Student: What surface does this nanobody cover on its target, the PTS lactose/cellobiose transporter subunit IIA from Holdemania filiformis?

Target: MNEFESFIINVIAYSGESKKFSVQALAAAKRGEFAEAENWLKKSHDSLKTANTNSFELMQKEVGSESFKVSLLMVHALDHLSSAEEKMESTEELIELLKIIDQKWKGEKNNA

Starting nanobody: EVQLVESGGGLVQAGGSLRLSCVASGIDISNQLMAWYRQPPGNERDWVATIFLEITDYADSVKGRFTVSRDNAKNTLYLQMNSLEPEDTATYYCWDPENFIWGQGTLVTVSS

The two are predicted to dock like this:
């Protein structure tokens, strides 16, 4: 497997890993385990950072070559990267909403 | 739940053939990037083959002897292994980088 294909596969794999960690983060937040949720989010961010590093290496190899052609596999990889970024950002927002709901429930305990 | 289950491993004489299967459940693997890896005893996992759409690629050590293919109707990935040699002895893994999921592996032992 050449170096170019390795960067593409790494983008796909680390994007997939980021999505799994985002799912774990949301699951923890649904249980009210917000510290655990934040730990999973950190892991999601770290995986996405690695995916972005490989994406950057991929782009640098493309610019330094005699060809600027974008392959179907590269498009596929960048699509997964974008999807993982959106998943993580959406998860962060959902967790913040869950925190607000949790605080409102606690704030309503002393009713009549 | 997405699950990959390999089968078809076993003991075979040098020069023989085996066909490995990887059945996917919980996800459609049609036209996804999929890969085969192998882990020789006491060693790291080595890349064997990749398939994306109709495009295949192979490690130099297996080129001409191994063929990766996919049956979309059965949601199954295959690895046809011909002209097996003792150095092909390993646990063979199916990998879905898009979902970051490995199969459990199937052992292939090639005796001299």
């Amino acid at each position: 497997m050449n170096e170019f294909e390795s960067f593409i596969i790494n983008v796909i794999a680390y994007s997939g890993e980021s999505k799994k960690f985002s799912v774990q983060a949301l699951a923890a937040a649904k249980r009210g385990e917000f510290a655990e949720a934040e730990n999973w989010l950190k892991k999601s961010h770290d995986s996405l950072k690695t995916a972005n590093t490989n994406s950057f290496e991929l782009m640098q190899k493309e610019v330094g070559s005699e060809s600027f052609k974008v392959s179907l596999l590269m498009v596929h990889a960048l699509d997964h990267l974008s999807s993982a970024e959106e998943k993580m950002e959406s998860t962060e927002e959902l967790i913040e909403l869950l925190k607000i709901i949790d605080q409102k429930w606690k704030g309503e305990k002393n009713n009549a | 739940e997405v699950q990959l289950v390999e089968s078809g491993g076993g003991l075979v004489q040098a020069g023989g053939s085996l066909r490995l299967s990887c059945v996917a459940s919980g996800i459609d693997i049609s036209n996804q990037l999929m890969a085969w890896y192998r882990q020789p005893p006491g060693n790291e996992r080595d890349w064997v083959a990749t398939i994306f759409l109709e495009i295949t690629d192979y490690a130099d050590s297996v080129k001409g002897r191994f063929t990766v293919s996919r049956d979309n109707a059965k949601n199954t990935l295959y690895l046809q292994m011909n002209s097996l040699e003792p150095e092909d002895t390993a646990t063979y893994y199916c990998w879905d980088p898009e979902n970051f999921i490995w199969g459990q592996g199937t052992l292939v032992t090639v005796s001299s």

Tutor: It covers a largely helical face, where the target's Ile9, Ile12, Ala13, Leu72 and Leu73 form a hydrophobic patch alongside Glu5, Glu17, Lys20, His76 and His80. Numbering runs sequentially along each chain, without an antibody scheme. All structures and outcomes here are computed, not measured.

Student: What's mutating the binder with F52V+E98S+N99Q+F100W likely to do to binding?

Tutor: Likely diminish it. In the starting binder, our reference, Phe52 rests against target Leu72, Leu73 and His76, and Glu98 hydrogen-bonds to target His76 and His80. Asn99 grazes target Lys20, while Phe100 lies along target Glu17 and Lys20. The variant has no reliable pose, though shortening residues 52 and 98 plausibly sacrifices contacts.

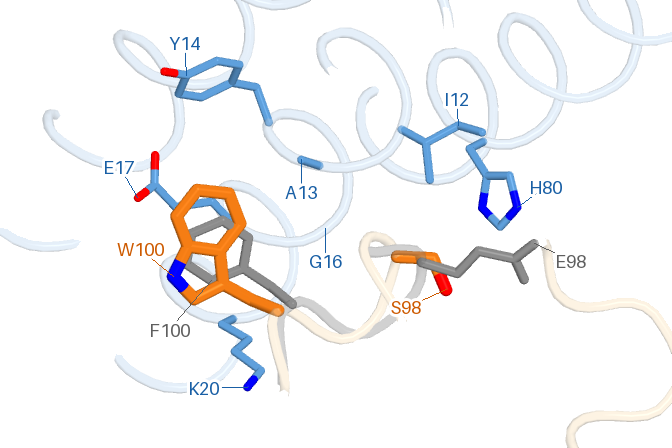
F100W and E98S (old side chains gray, new orange) with target Ile12, Ala13, Tyr14, Gly16, Glu17, Lys20 and His80 (blue). These views use one predicted model apiece and draw its polar contacts as dashes; the text counts only contacts that most of the models share.

Student: Would F52Y+P97E disrupt binding?

Tutor: Yes, predicted binding weakens. Binder Pro97 sits on target Ile12 and Ala13, a nonpolar spot that probably suits a carboxylate poorly. The added hydroxyl at 52 may also matter, but the variant's placement is uncertain.

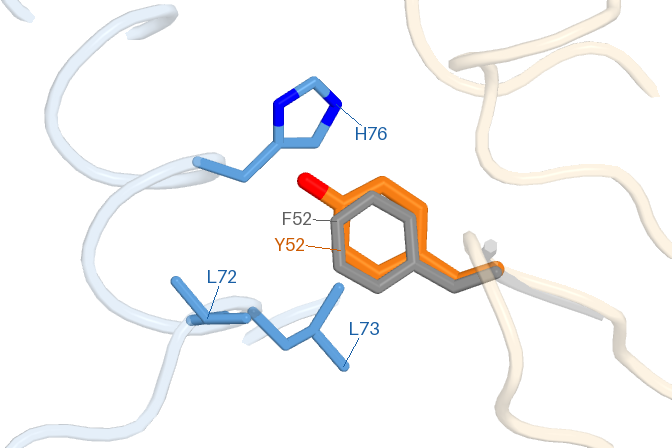
F52Y, overlaid on the reference pose, with target Leu72, Leu73 and His76.

Student: Would dropping L33E+P97V from the panel mean missing a better binder?

Tutor: No, binding is expected to decline. Binder Leu33 touches target Ile12 and Leu73, so glutamate could bury a charge against hydrocarbon. Without a dependable structure, I can't separate that from the change at 97.

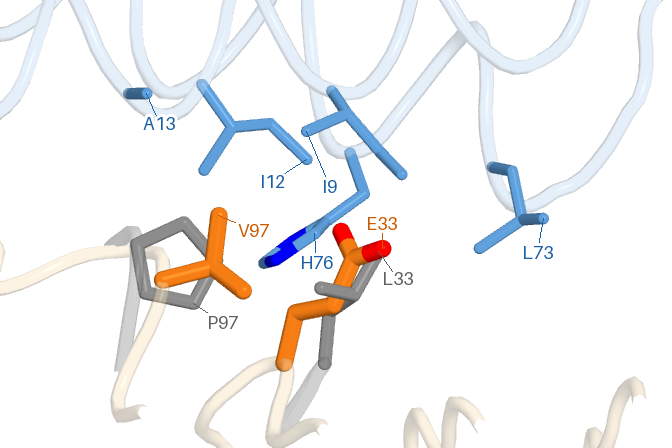
L33E and P97V with target Ile9, Ile12, Ala13, Leu73 and His76.

Student: If F52L were the only difference from the reference, would binding remain the same?

Tutor: No, it is predicted to decrease. The new contacts are unresolved, but this lone mutation suggests that target Leu72, Leu73 and His76 prefer a broad aromatic ring to a smaller, branched chain.

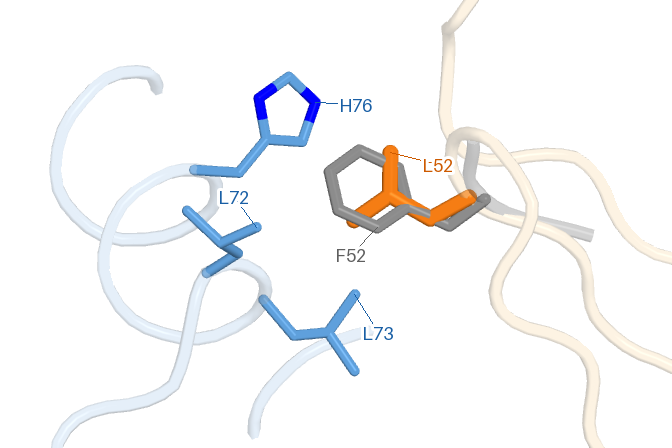
F52L with target Leu72, Leu73 and His76.

Student: How does T50I+F100L affect affinity?

Tutor: Computed affinity increases, making this the reference. Binder Thr50 only brushes target Ile9, whereas isoleucine settles against it and Glu5. Leu100 loses a backbone hydrogen bond to target Lys20 but adds contact with Ala13. The binder's Trp47 also gains target Asn2, Glu5 and Ile9. Fuller hydrophobic coverage may explain the pair's benefit.

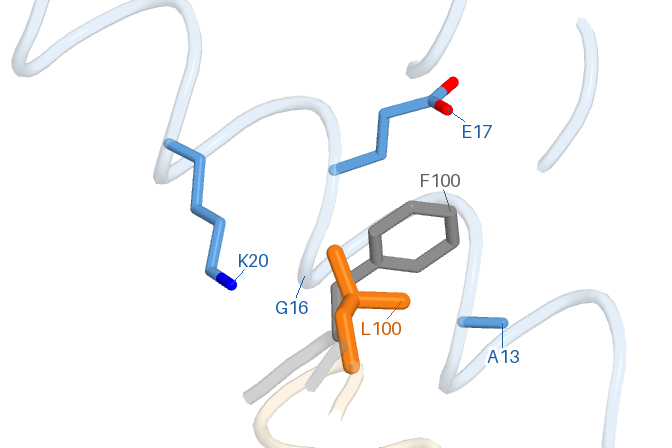
F100L with target Ala13, Gly16, Glu17 and Lys20.

Student: Quick question: does L33I+E98K make it bind better?

Tutor: No, predicted binding is far worse, with no trustworthy pose. Lysine cannot accept hydrogen bonds from target His76 and His80 as Glu98 can, which is a likely cost. Altered branching at 33, beside target Ile12, could contribute.

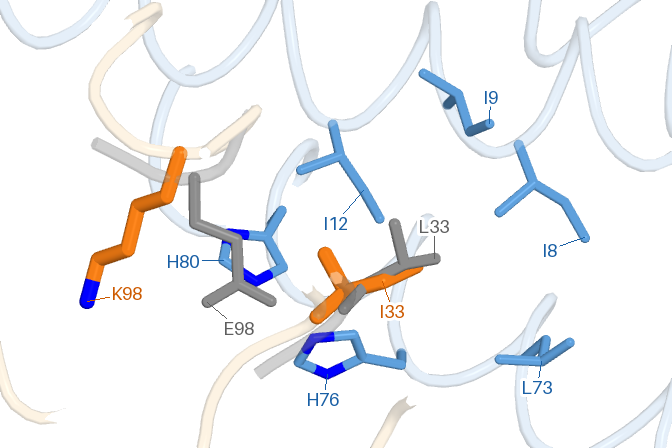
E98K and L33I with target Ile8, Ile9, Ile12, Leu73, His76 and His80.

Student: What's D57S likely to do to binding?

Tutor: Likely enhance it. Binder Asp57 holds a negative charge near target Glu5. Neutral serine hydrogen-bonds to that glutamate, apparently replacing repulsion with attraction. Ser57 joins the reference.

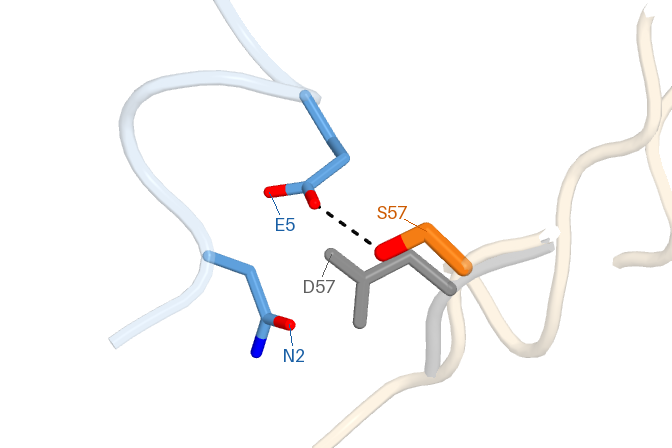
D57S with target Asn2 and Glu5.

Student: Would F52W+S57R+P97V+N99I disrupt binding?

Tutor: No, modelled binding improves, and all four enter the reference. Trp52 keeps the aromatic packing and adds a hydrogen bond to target His76. Arg57 forms a salt bridge with target Glu5 and reaches Leu73. Val97 spans target Ile9, Ile12 and Ala13, where the preceding reference's proline meets only Ile12.

These gains seem to outweigh two losses: residue 99's backbone bond to target Lys20, and Ile50's contact with target Leu73. No single mutation earns the credit, but valine's presence here points to glutamate as the trouble in L33E+P97V.

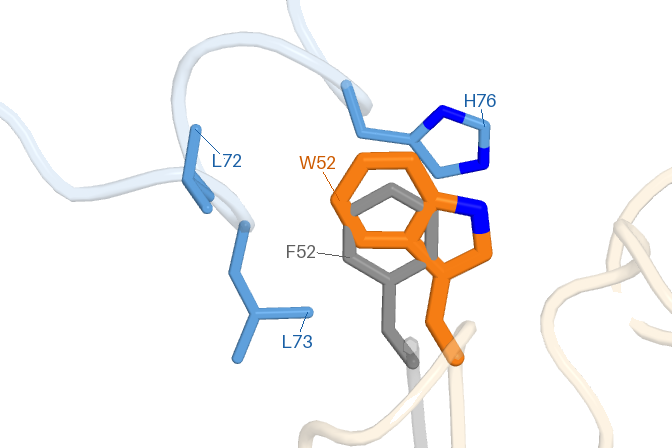
F52W with target Leu72, Leu73 and His76.

Student: Would dropping A59H+I99E mean missing a better binder?

Tutor: Yes, it is predicted to bind better and becomes the reference. Binder residue 59 hardly reaches target Asn2 either way. Glu99 restores the backbone hydrogen bond to target Lys20. Its negative charge may also suit that lysine, although no salt bridge appears and neither mutation is tested alone.

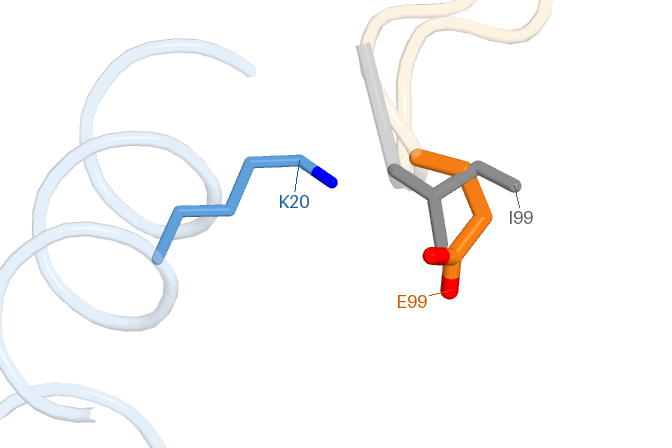
I99E with target Lys20.

Student: With L33M+I50N+I55W+W95F as the only differences, would binding remain the same?

Tutor: No, predicted binding falls sharply, leaving no credible pose. The replaced residues all cover the hydrophobic patch: Leu33 on target Ile12, Ile50 on target Ile9, Ile55 on target Leu72 and Leu73, and Trp95 on target Ile9 and Ala13. Making one polar and reshaping the others probably spoils that fit.

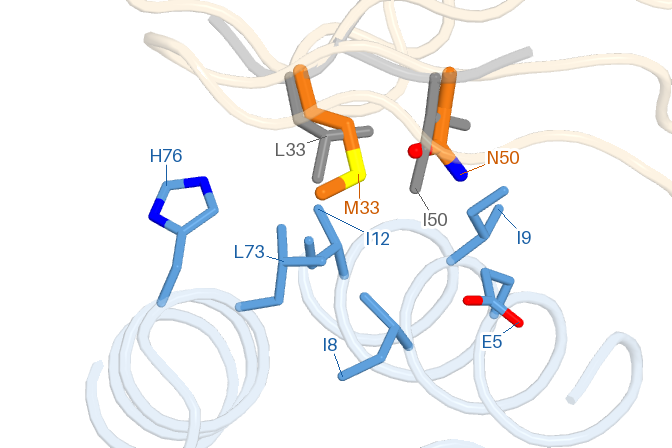
L33M and I50N with target Glu5, Ile8, Ile9, Ile12, Leu73 and His76.

Student: Evaluate the effect of Y58A+L100I on affinity.

Tutor: Computed affinity drops greatly. Binder Leu100 touches target Ala13, Gly16, Glu17 and Lys20, while isoleucine, branching nearer the backbone, keeps only Gly16 and Glu17. Residue 58 skims target Asn2 before and after, so the contacts don't explain any cost of removing its ring.

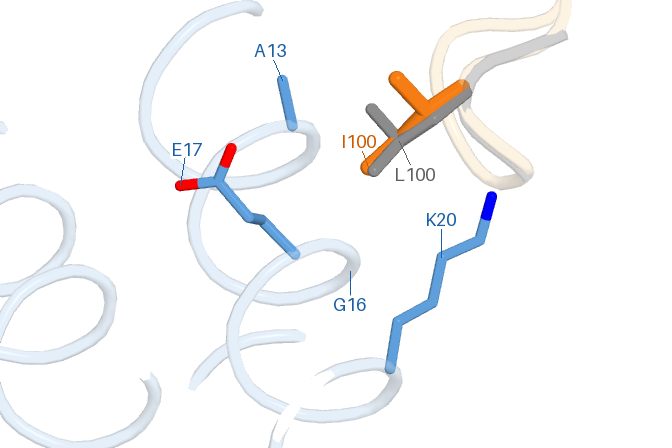
L100I with target Ala13, Gly16, Glu17 and Lys20.

Student: Does I50M+I55F+V97L+L100D make it bind better?

Tutor: No, it is expected to bind much worse. Its arrangement is uncertain, but Asp100 would bring a like charge toward target Glu17 and remove leucine's packing. The other mutations put longer or bulkier side chains over the hydrophobic patch, possibly crowding it.

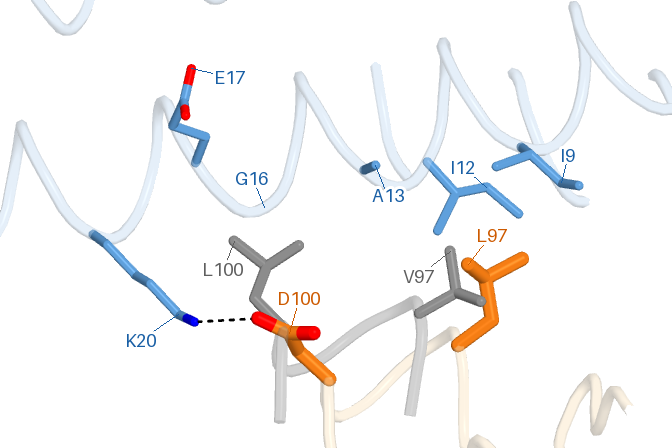
L100D and V97L with target Ile9, Ile12, Ala13, Gly16, Glu17 and Lys20.

Student: What's I50M+V97I likely to do to binding?

Tutor: Likely diminish it severely. Both residues keep their partners, with Met50 adding target Glu5 and Ile97 adding target Ile9, so the contacts don't account for the loss. Crowding around that isoleucine is one possibility, since touching more residues needn't mean fitting better.

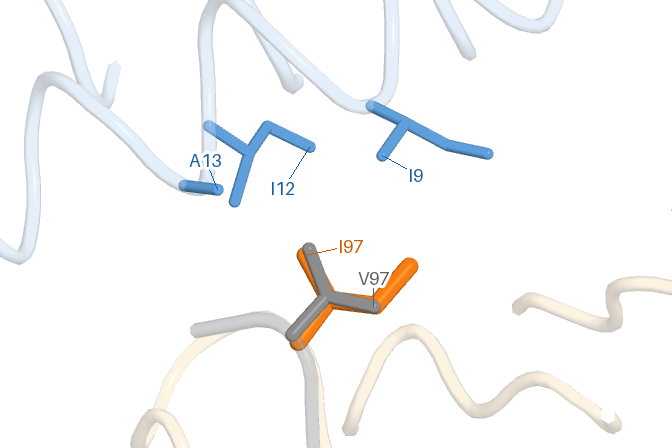
V97I with target Ile9, Ile12 and Ala13.

Student: Would W52S+I55P+W95Q+E98R disrupt binding?

Tutor: Yes, heavily, according to the prediction, which yields no convincing pose. The binder gives up two tryptophans and an isoleucine on the hydrophobic patch, plus the carboxylate bonded to target His76. Any of these losses could hurt.

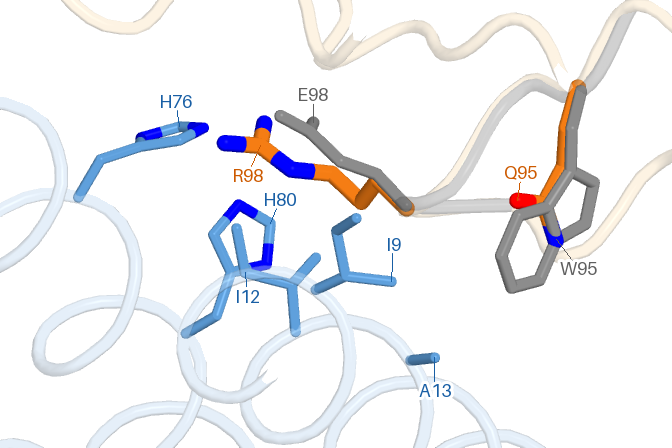
E98R and W95Q, overlaid on the reference pose, with target Ile9, Ile12, Ala13, His76 and His80.

Student: Would dropping L33Y+I55Q+R57K+E98D mean missing a better binder?

Tutor: No, modelled binding declines steeply, and the new contacts can't be trusted. Lys57 and Asp98 preserve charge but shorten the reach toward target Glu5 and His76, respectively. Tyr33 may be too bulky beside target Ile12, and Gln55 too polar for target Leu72 and Leu73.

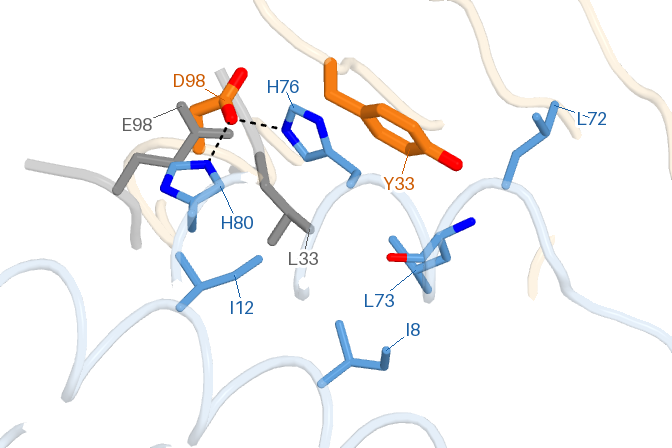
E98D and L33Y with target Ile8, Ile12, Leu72, Leu73, His76 and His80.

Student: If I55M+E99L were the only change, would binding remain the same?

Tutor: No, predicted binding decreases. Met55 still meets target Leu72 and Leu73, Leu99 keeps the backbone bond to target Lys20, and binder Tyr58 gains one to target Asn2. The contacts leave the decline unexplained, though methionine's flexibility or the lost charge near the lysine might matter.

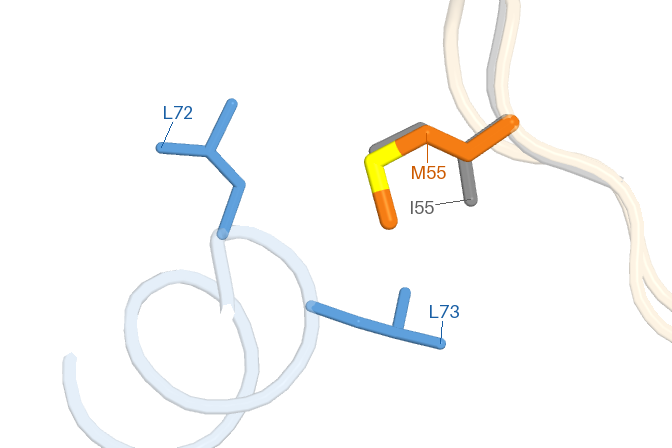
I55M with target Leu72 and Leu73.

Student: Which design comes out best overall?

Tutor: The one carrying T50I+F52W+D57R+A59H+P97V+N99E+F100L. It is predicted to bind far better than the start, with a confidently modelled interface.

Final design: EVQLVESGGGLVQAGGSLRLSCVASGIDISNQLMAWYRQPPGNERDWVAIIWLEITRYHDSVKGRFTVSRDNAKNTLYLQMNSLEPEDTATYYCWDVEELIWGQGTLVTVSS

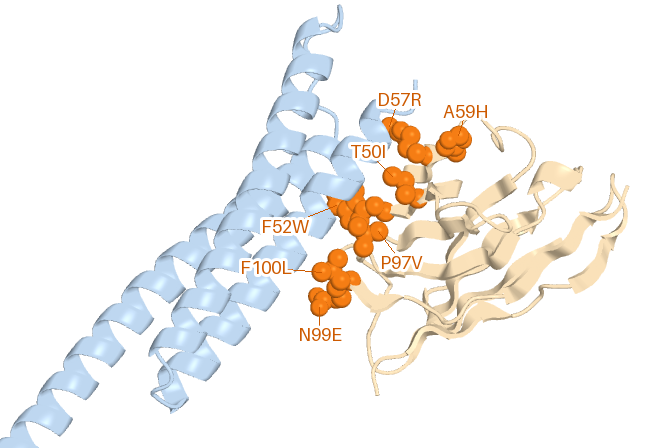
The final complex, with the target pale blue, the binder pale orange and side chains differing from the start as orange spheres.

Student: So what does this target want from a binder?

Tutor: The predictions favor closely fitted nonpolar side chains over its hydrophobic patch, supplied by binder Leu33, Trp47, Ile50, Ile55, Trp95 and Val97, with Leu100 stretching toward target Lys20. They favor a large aromatic at 52 and glutamate at 98, with Trp52 and Glu98 both hydrogen-bonding to target His76.

Near target Glu5, position 57 does better neutral or positive, although arginine shows only packing there in the final model, without its earlier salt bridge. Glutamate at 99 appears to suit target Lys20.

The predictions argue against shrinking residue 52, putting charged or polar groups on the hydrophobic patch, and facing the target's glutamates with acids. Even conservative swaps at binder positions 50, 97 and 100 deserve caution, since they appear in variants with much weaker predicted binding.